# A nanobody against a barstar family protein

A tryptophan set among acidic side chains is the landmark of a largely helical site on a barstar family protein from Prevotella communis. Its indole offers a binder both a broad nonpolar face and a hydrogen-bond donor. Nothing here has been assayed: the structures and all effects on binding are computed.

Target sequence: MASMKNMSEISFVSEFLHPTDSSSYYADILVVDSKDGLFEELNSKLAFPYFGFNWDALWDLYCDFHWIEQRYINIYHQGITQMPFHELSVYLGIVVDSCEERKNYSQHNVHFIFNSNEKDFIMDVIKKKQ

Starting nanobody: QVQLVESGGGLVQAGGSLRLSCAASGRTISFYSSGWFRQAPGKEREFVAVVEAVGSSTDYAHSVKGRFTISRDNAKNTVYLQMNSLKPEDTAVYYCAVSRDLSDESDIRYWGQGTQVTVSS

Predicted starting complex, target first:
């Protein structure tokens, strides 16, 4: 299913490492517990050129990272499961769907990285979106 | 960017039927939930119907349940609202919307310009 292909761009780690690589962009999203907190972190760490602070705006930006010159984009999430379930579900849906939307024509390789201690919960939310 | 254009509104007698269409361009609507809202003169805009992006589940406002049917054709990038057994109180401007989350109307970015439906008694 879509989860199988999209999971190659989603990983779970216990330690967030930034290998030295001039072709890679790294965004470290701090622990967040709300939509607004997530949006503030993403806006700052991904340097959004214009962000309307709503889910539809985030979707558009996640479909095309045109303002980032590096080919590889790594988005580390220190902790996200403290967000209300509905908001977390919407975000993870955007993550998964954006990987599918970019597959055939994006010039970026985007990698969504989550904390391994949140893996089971995040995977359960993603499975239920199917 | 997504652009939405409604069509199919008009004048119809009470008890009649209309089918509204909402043609989307710019981006496929398959990744969005799609919905219809309406605003009668002097009233706040109100929810009418939604079809969810995944699973195609639907929901309706109480006042239209059983009479209106929302549907989506992803191949045509179009959302429909079939309105049967129309009543004068259904008179309103009908708006199409698409969003990753339709439950927060204030956060919805993409709206059509509206199509007038007038139901005469």

Residues are numbered sequentially along each chain, not by an antibody scheme. The tryptophan is target W59, and in the starting model the binder meets it with F31 and Y32 of CDR1 and R100 of CDR3. CDR3 also reaches the target's acidic D56, D60 and D97, along with K35, W55 and H86. Each round alters the best design so far and is judged against it.

## Round 1: I108T

Relative to the starting design, predicted binding deteriorates sharply with I108T. The CDR3 isoleucine only grazes target D56, yet with threonine the nanobody cannot be placed reliably. So slight a contact does not explain the loss; perhaps the hydrophobic side chain supports the loop's own shape. Isoleucine stays.

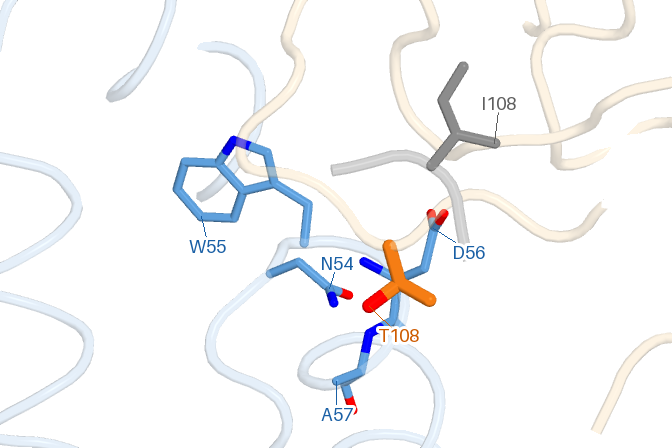
I108T laid onto the earlier pose, with the old side chain gray, the new one orange, and target N54, W55, D56 and A57 blue. Throughout, dashed lines are the polar contacts of just the one model drawn; the discussion ignores those that don't recur across predictions.

## Round 2: Y110L

Modelled affinity is compromised by Y110L. The tyrosine, at the end of CDR3, hydrogen-bonds to target D60, whereas leucine finds no lasting partner. The backbone hydrogen bond between binder R109 and target D56 also disappears, suggesting that tyrosine helps position its neighbour. The substitution is dropped.

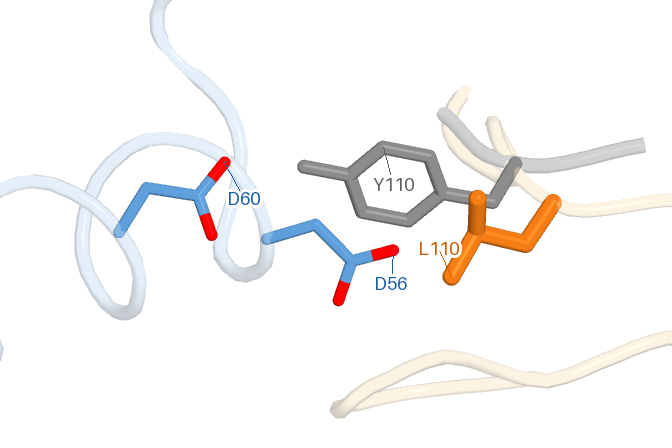
Y110L beside target D56 and D60.

## Round 3: S103L

For S103L, the prediction is a probable impairment. The CDR3 serine just brushes target H86, and leucine rests more fully against that ring. The added contact does not account for the decline, but it shows that covering more surface need not help. Serine is retained.

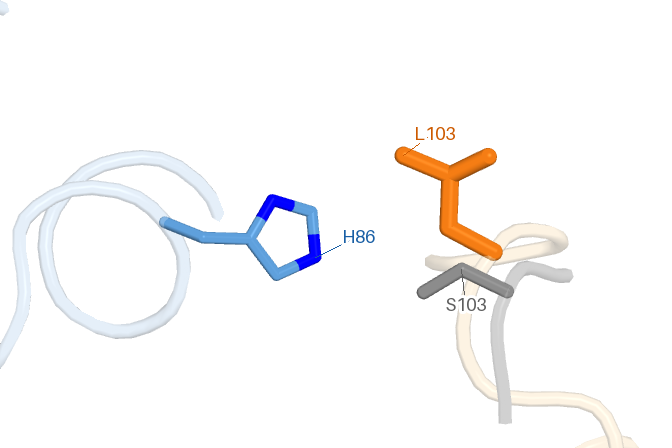
S103L next to target H86.

## Round 4: S103Y + R109S

With S103Y + R109S, computed binding falls far below that of the best design so far. A bulky ring replaces the serine near target H86, and CDR3 gives up the arginine that lies against target D56 and forms a salt bridge with D60. No dependable binding mode emerges. Either change could be responsible, and neither is kept.

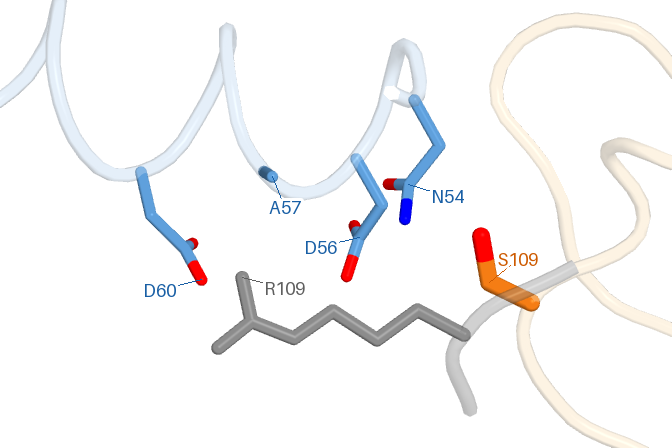
R109S with target N54, D56, A57 and D60.

## Round 5: V98L + S99T

The expected affinity of V98L + S99T is reduced. Both CDR3 positions lie near target D56: V98 makes marginal contact, while S99 forms a hydrogen bond. Threonine preserves a hydroxyl, but both replacements add bulk, so crowding is one possible cause. The variant's placement is too uncertain to confirm this, and the pair is set aside.

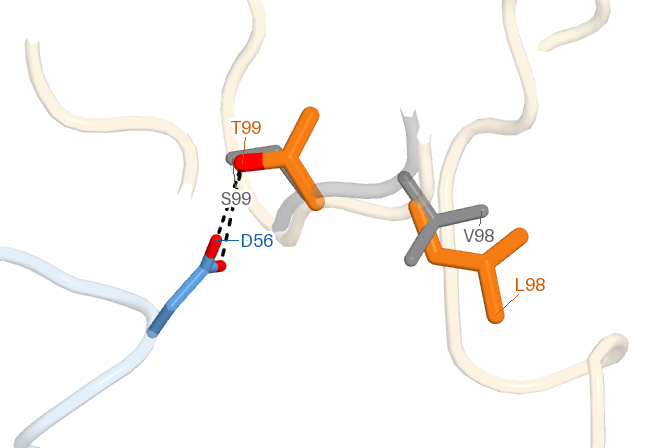
V98L + S99T near target D56.

## Round 6: R100N + Y110H

A large impairment is predicted for R100N + Y110H. Binder R100 stretches along target W59 and I94, pairs with D97, and hydrogen-bonds to the G93 backbone, while its own backbone bonds to D56. Asparagine lacks that reach and charge, and histidine may not reproduce the bond from Y110 to target D60. The variant has no well-defined position on the target, the two effects cannot be separated, and the starting design stands.

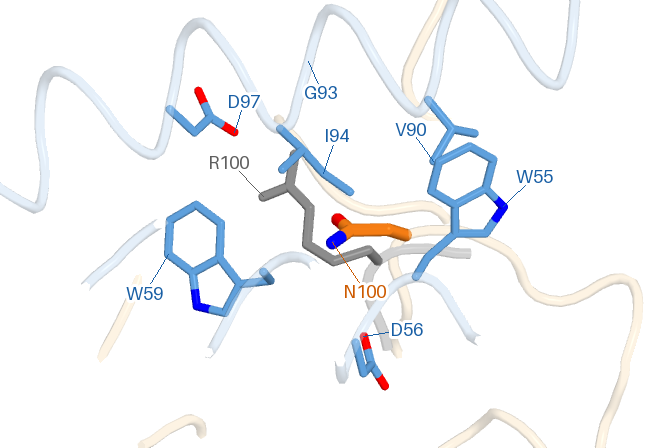
R100N among target W55, D56, W59, G93, I94 and D97.

## Round 7: F31T

Modelled binding deteriorates greatly with F31T. The CDR1 phenylalanine lies against target W59, D97, E100 and E101; with threonine, the model finds no convincing arrangement. A small polar side chain probably cannot replace the ring's broad contact with the indole and the carbon portions of the nearby acids. The substitution is discarded.

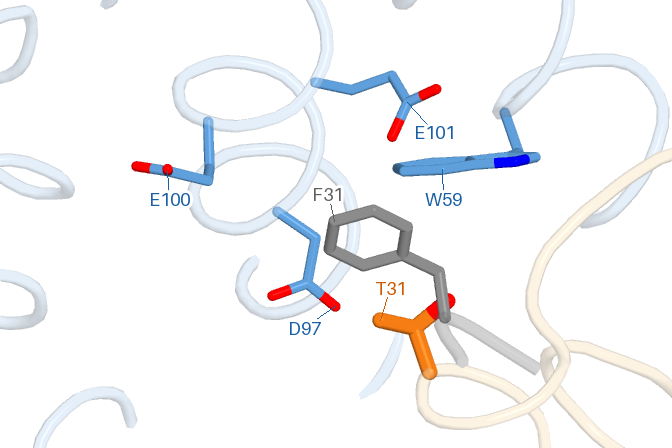
F31T facing target W59, D97, E100 and E101.

## Round 8: Y110A

Predicted affinity is lower for Y110A. Alanine loses the hydrogen bond to target D60, and the bonds from binder Y32 to target W59 and from the binder's R109 backbone to target D56 go too. New contact between binder R100 and target D56 does not compensate. As with leucine, removing this tyrosine appears to loosen other contacts, so Y110 remains.

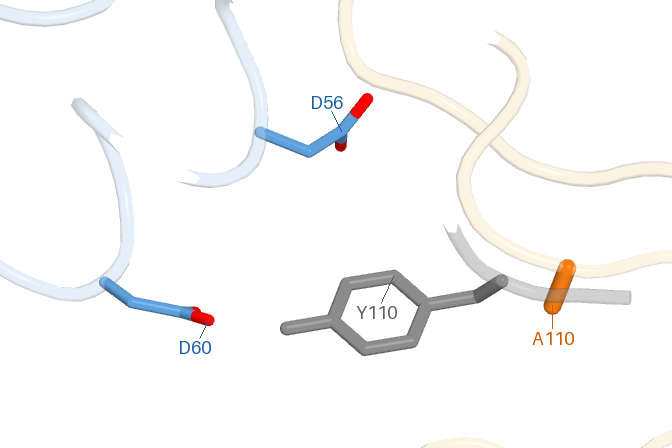
Y110A beside target D56 and D60.

## Round 9: R100K + R109N

For R100K + R109N, the model indicates a large improvement. Lysine preserves the salt bridge to target D97, the packing against W59 and I94, and the backbone bond to D56, though it loses the bond to G93. At binder position 109, asparagine trades the salt bridge with target D60 for a hydrogen bond to N54 while maintaining the D56 contacts.

The smaller side chains may seat CDR3 more comfortably, but neither can be credited alone. Both are carried forward in the new best design so far.

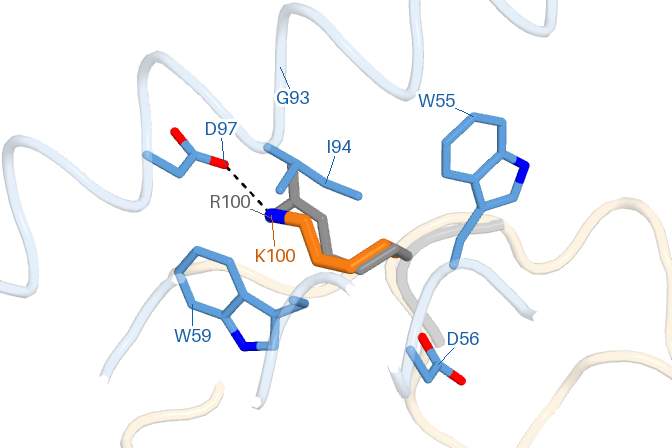
R100K among target W55, D56, W59, G93, I94 and D97.

## Round 10: A53K

Relative to the best design so far, predicted binding improves with A53K. The CDR2 alanine has no persistent contact, whereas lysine reaches target D97 to form a salt bridge alongside that of binder K100. Elsewhere, binder R27 gains contact with target C63, and binder V54 leaves target Q130. Better charge complementarity is the likely benefit, and K53 is adopted.

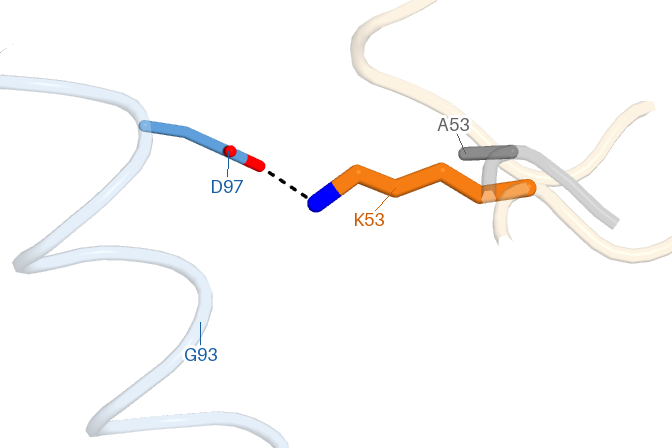
A53K with target G93 and D97.

## Round 11: D101A + D107T

Computed affinity is severely compromised by D101A + D107T. In CDR3, D101 nestles against target W55, H86 and V90 and hydrogen-bonds to the histidine, while D107 pairs with target K35 and touches N54. Without these carboxylates, the modelled complex becomes uncertain. This round cannot apportion the loss, and both aspartates stay.

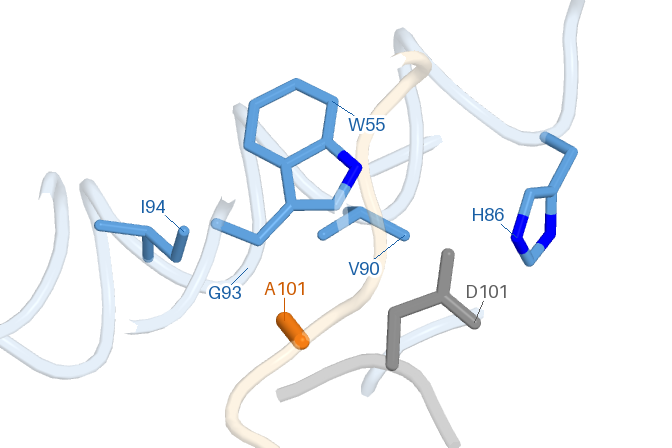
D101A overlaid on the earlier pose, with target W55, H86, V90, G93 and I94.

## Round 12: D101T

D101T alone brings a large predicted impairment. Threonine can form hydrogen bonds, but the variant has no trustworthy orientation to compare with aspartate's fit against target W55, H86 and V90. The carboxylate's shape or charge probably matters, particularly toward the histidine. The substitution is not kept.

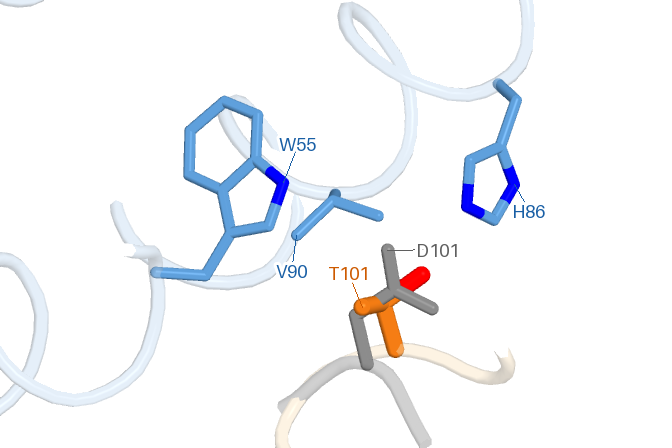
D101T overlaid on the earlier pose, with target W55, H86 and V90.

## Round 13: S99A

Binding is expected to deteriorate steeply with S99A. The change removes only the hydroxyl that bonds to target D56, yet the nanobody's placement becomes unreliable. That small group may fix CDR3 against the target helix, with a geometry that the earlier V98L + S99T pair could also have disturbed. Serine remains.

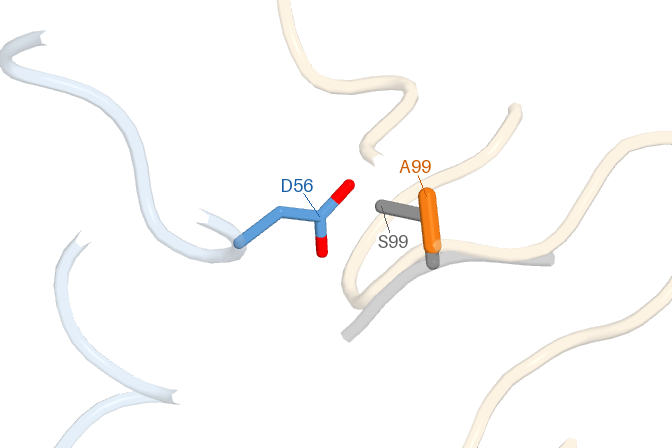
S99A superimposed on the earlier pose beside target D56.

## Round 14: D107L

Modelled affinity is much reduced for D107L. Leucine is branched like aspartate but cannot form its salt bridge with target K35, and no credible complex shows whether the contact with target N54 survives. The result suggests that this CDR3 position needs polar or charged chemistry even when binder D101 is intact. Aspartate is retained.

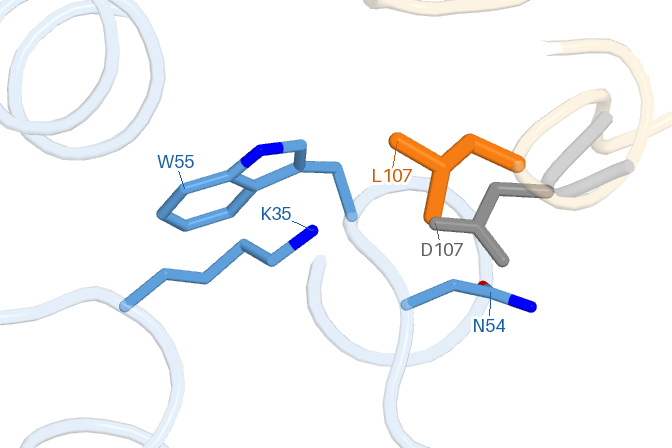
D107L superimposed on the earlier pose near target K35, N54 and W55.

## Round 15: F31Y

For F31Y, the prediction is a probable improvement. The ring still lies against target W59, D97 and E101, and the residue now hydrogen-bonds to the side chain and backbone of E101. Binder Y110 also gains packing against target W59 and D60. Tyrosine seems to supply the aromatic surface that threonine lacked while carrying a hydroxyl to suitable partners. Y31 joins the best design so far.

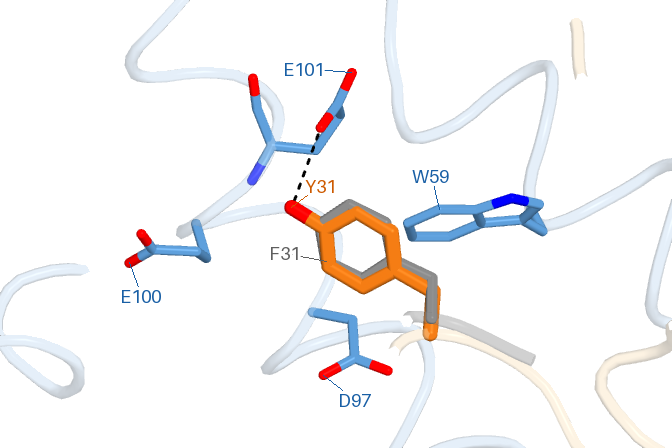
F31Y facing target W59, D97, E100 and E101.

## Round 16: V54G + D101Y

Computed binding worsens greatly with V54G + D101Y. Glycine removes the CDR2 side chain that now touches target K129, and tyrosine puts a large neutral ring where aspartate meets target W55, H86 and V90. The model cannot settle on a complex. Losing the aspartate is a plausible cause given D101T, although glycine may contribute. Neither substitution is carried forward.

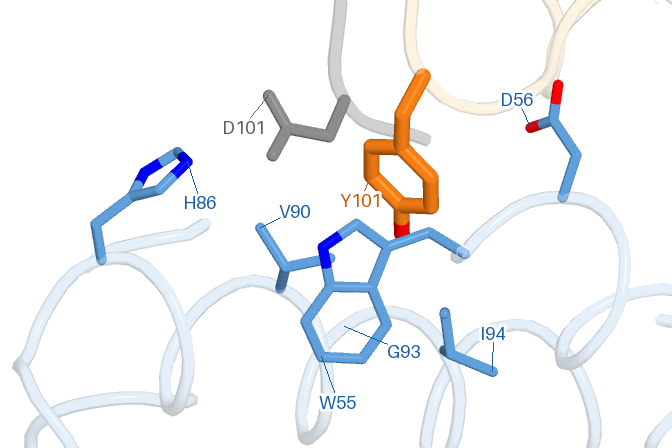
D101Y among target W55, D56, H86, V90 and I94.

## Round 17: K100M + N109Y

Predicted affinity is heavily compromised by K100M + N109Y. Methionine contacts target W55, W59 and I94 but loses the D97 salt bridge and the backbone bond to D56. Tyrosine retains none of asparagine's hold on target N54 and D56.

The nanobody shifts, and its R27 leaves target W59, C63 and E101. New contacts, including binder S103 with target H86 and binder D104 with target K35, apparently cannot offset these losses. The pair is rejected.

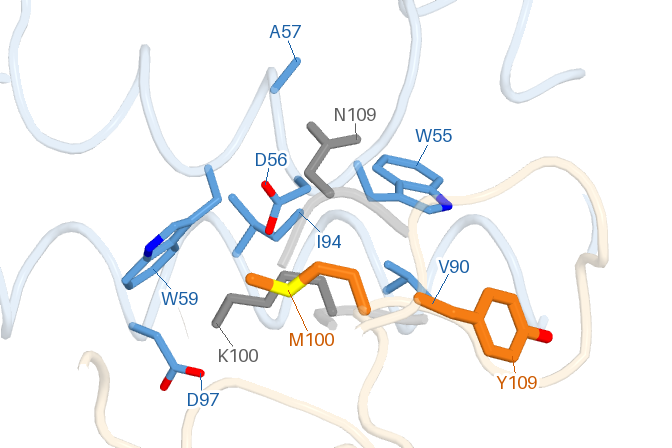
K100M + N109Y with target W55, D56, W59, I94 and D97.

## Round 18: K100N + N109K

A large impairment is computed for K100N + N109K. Binder N100 still touches target W59 and I94 and adds a hydrogen bond to D56, but has no salt bridge to D97. Binder K109 pairs with target D60 in place of the bond to N54, while binder Y110 loses its bond to the target's D56 backbone and its packing against D60.

The swap leaves net charge unchanged, suggesting that where the charge sits matters. The best design so far stands.

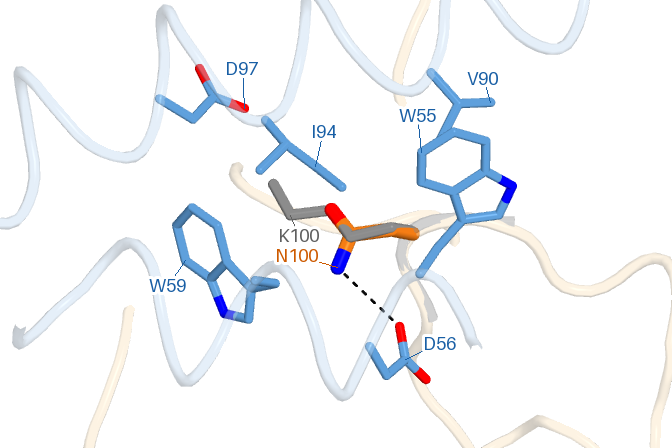
K100N among target W55, D56, W59, V90, I94 and D97.

## The resulting design

The best design overall carries F31Y + A53K + R100K + R109N. It is predicted to bind far better than the starting nanobody, and its interface is modelled with confidence.

Final sequence: QVQLVESGGGLVQAGGSLRLSCAASGRTISYYSSGWFRQAPGKEREFVAVVEKVGSSTDYAHSVKGRFTISRDNAKNTVYLQMNSLKPEDTAVYYCAVSKDLSDESDINYWGQGTQVTVSS

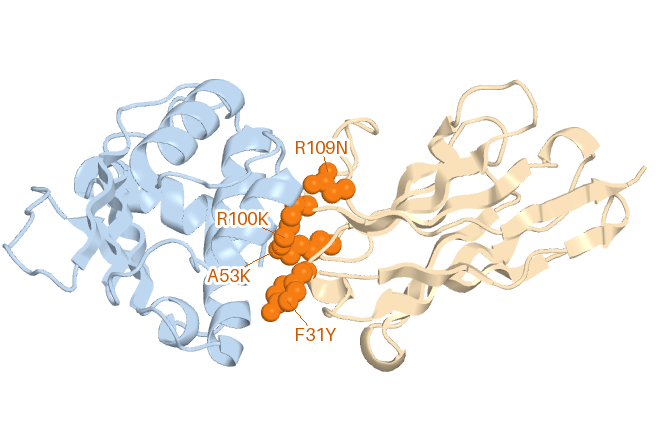
The whole final complex, with the target pale blue, the binder pale orange, and side chains that differ from the start as orange spheres.

## What this target wants from a binder

Around target W59, the predictions favor aromatic rings that can also hydrogen-bond: tyrosine at binder position 31 reaching target E101, and tyrosine at 110 reaching target D60. They favor positive charge directed at target D97, supplied by lysines at binder positions 53 and 100. Near target D56 and N54, compact polar residues fare best, namely binder S99 and N109, although the benefit of N109 is seen only together with K100.

Despite the site's acidity, the predictions also favor keeping binder D101 and D107, opposite target H86 and K35 respectively. They argue against neutralizing those aspartates, removing the hydroxyl at binder position 99 or the rings at 31 and 110, adding bulk at 103, or using combinations that leave position 100 uncharged. Binder I108 is best preserved as well, because a residue that scarcely meets the target can still matter greatly to predicted binding.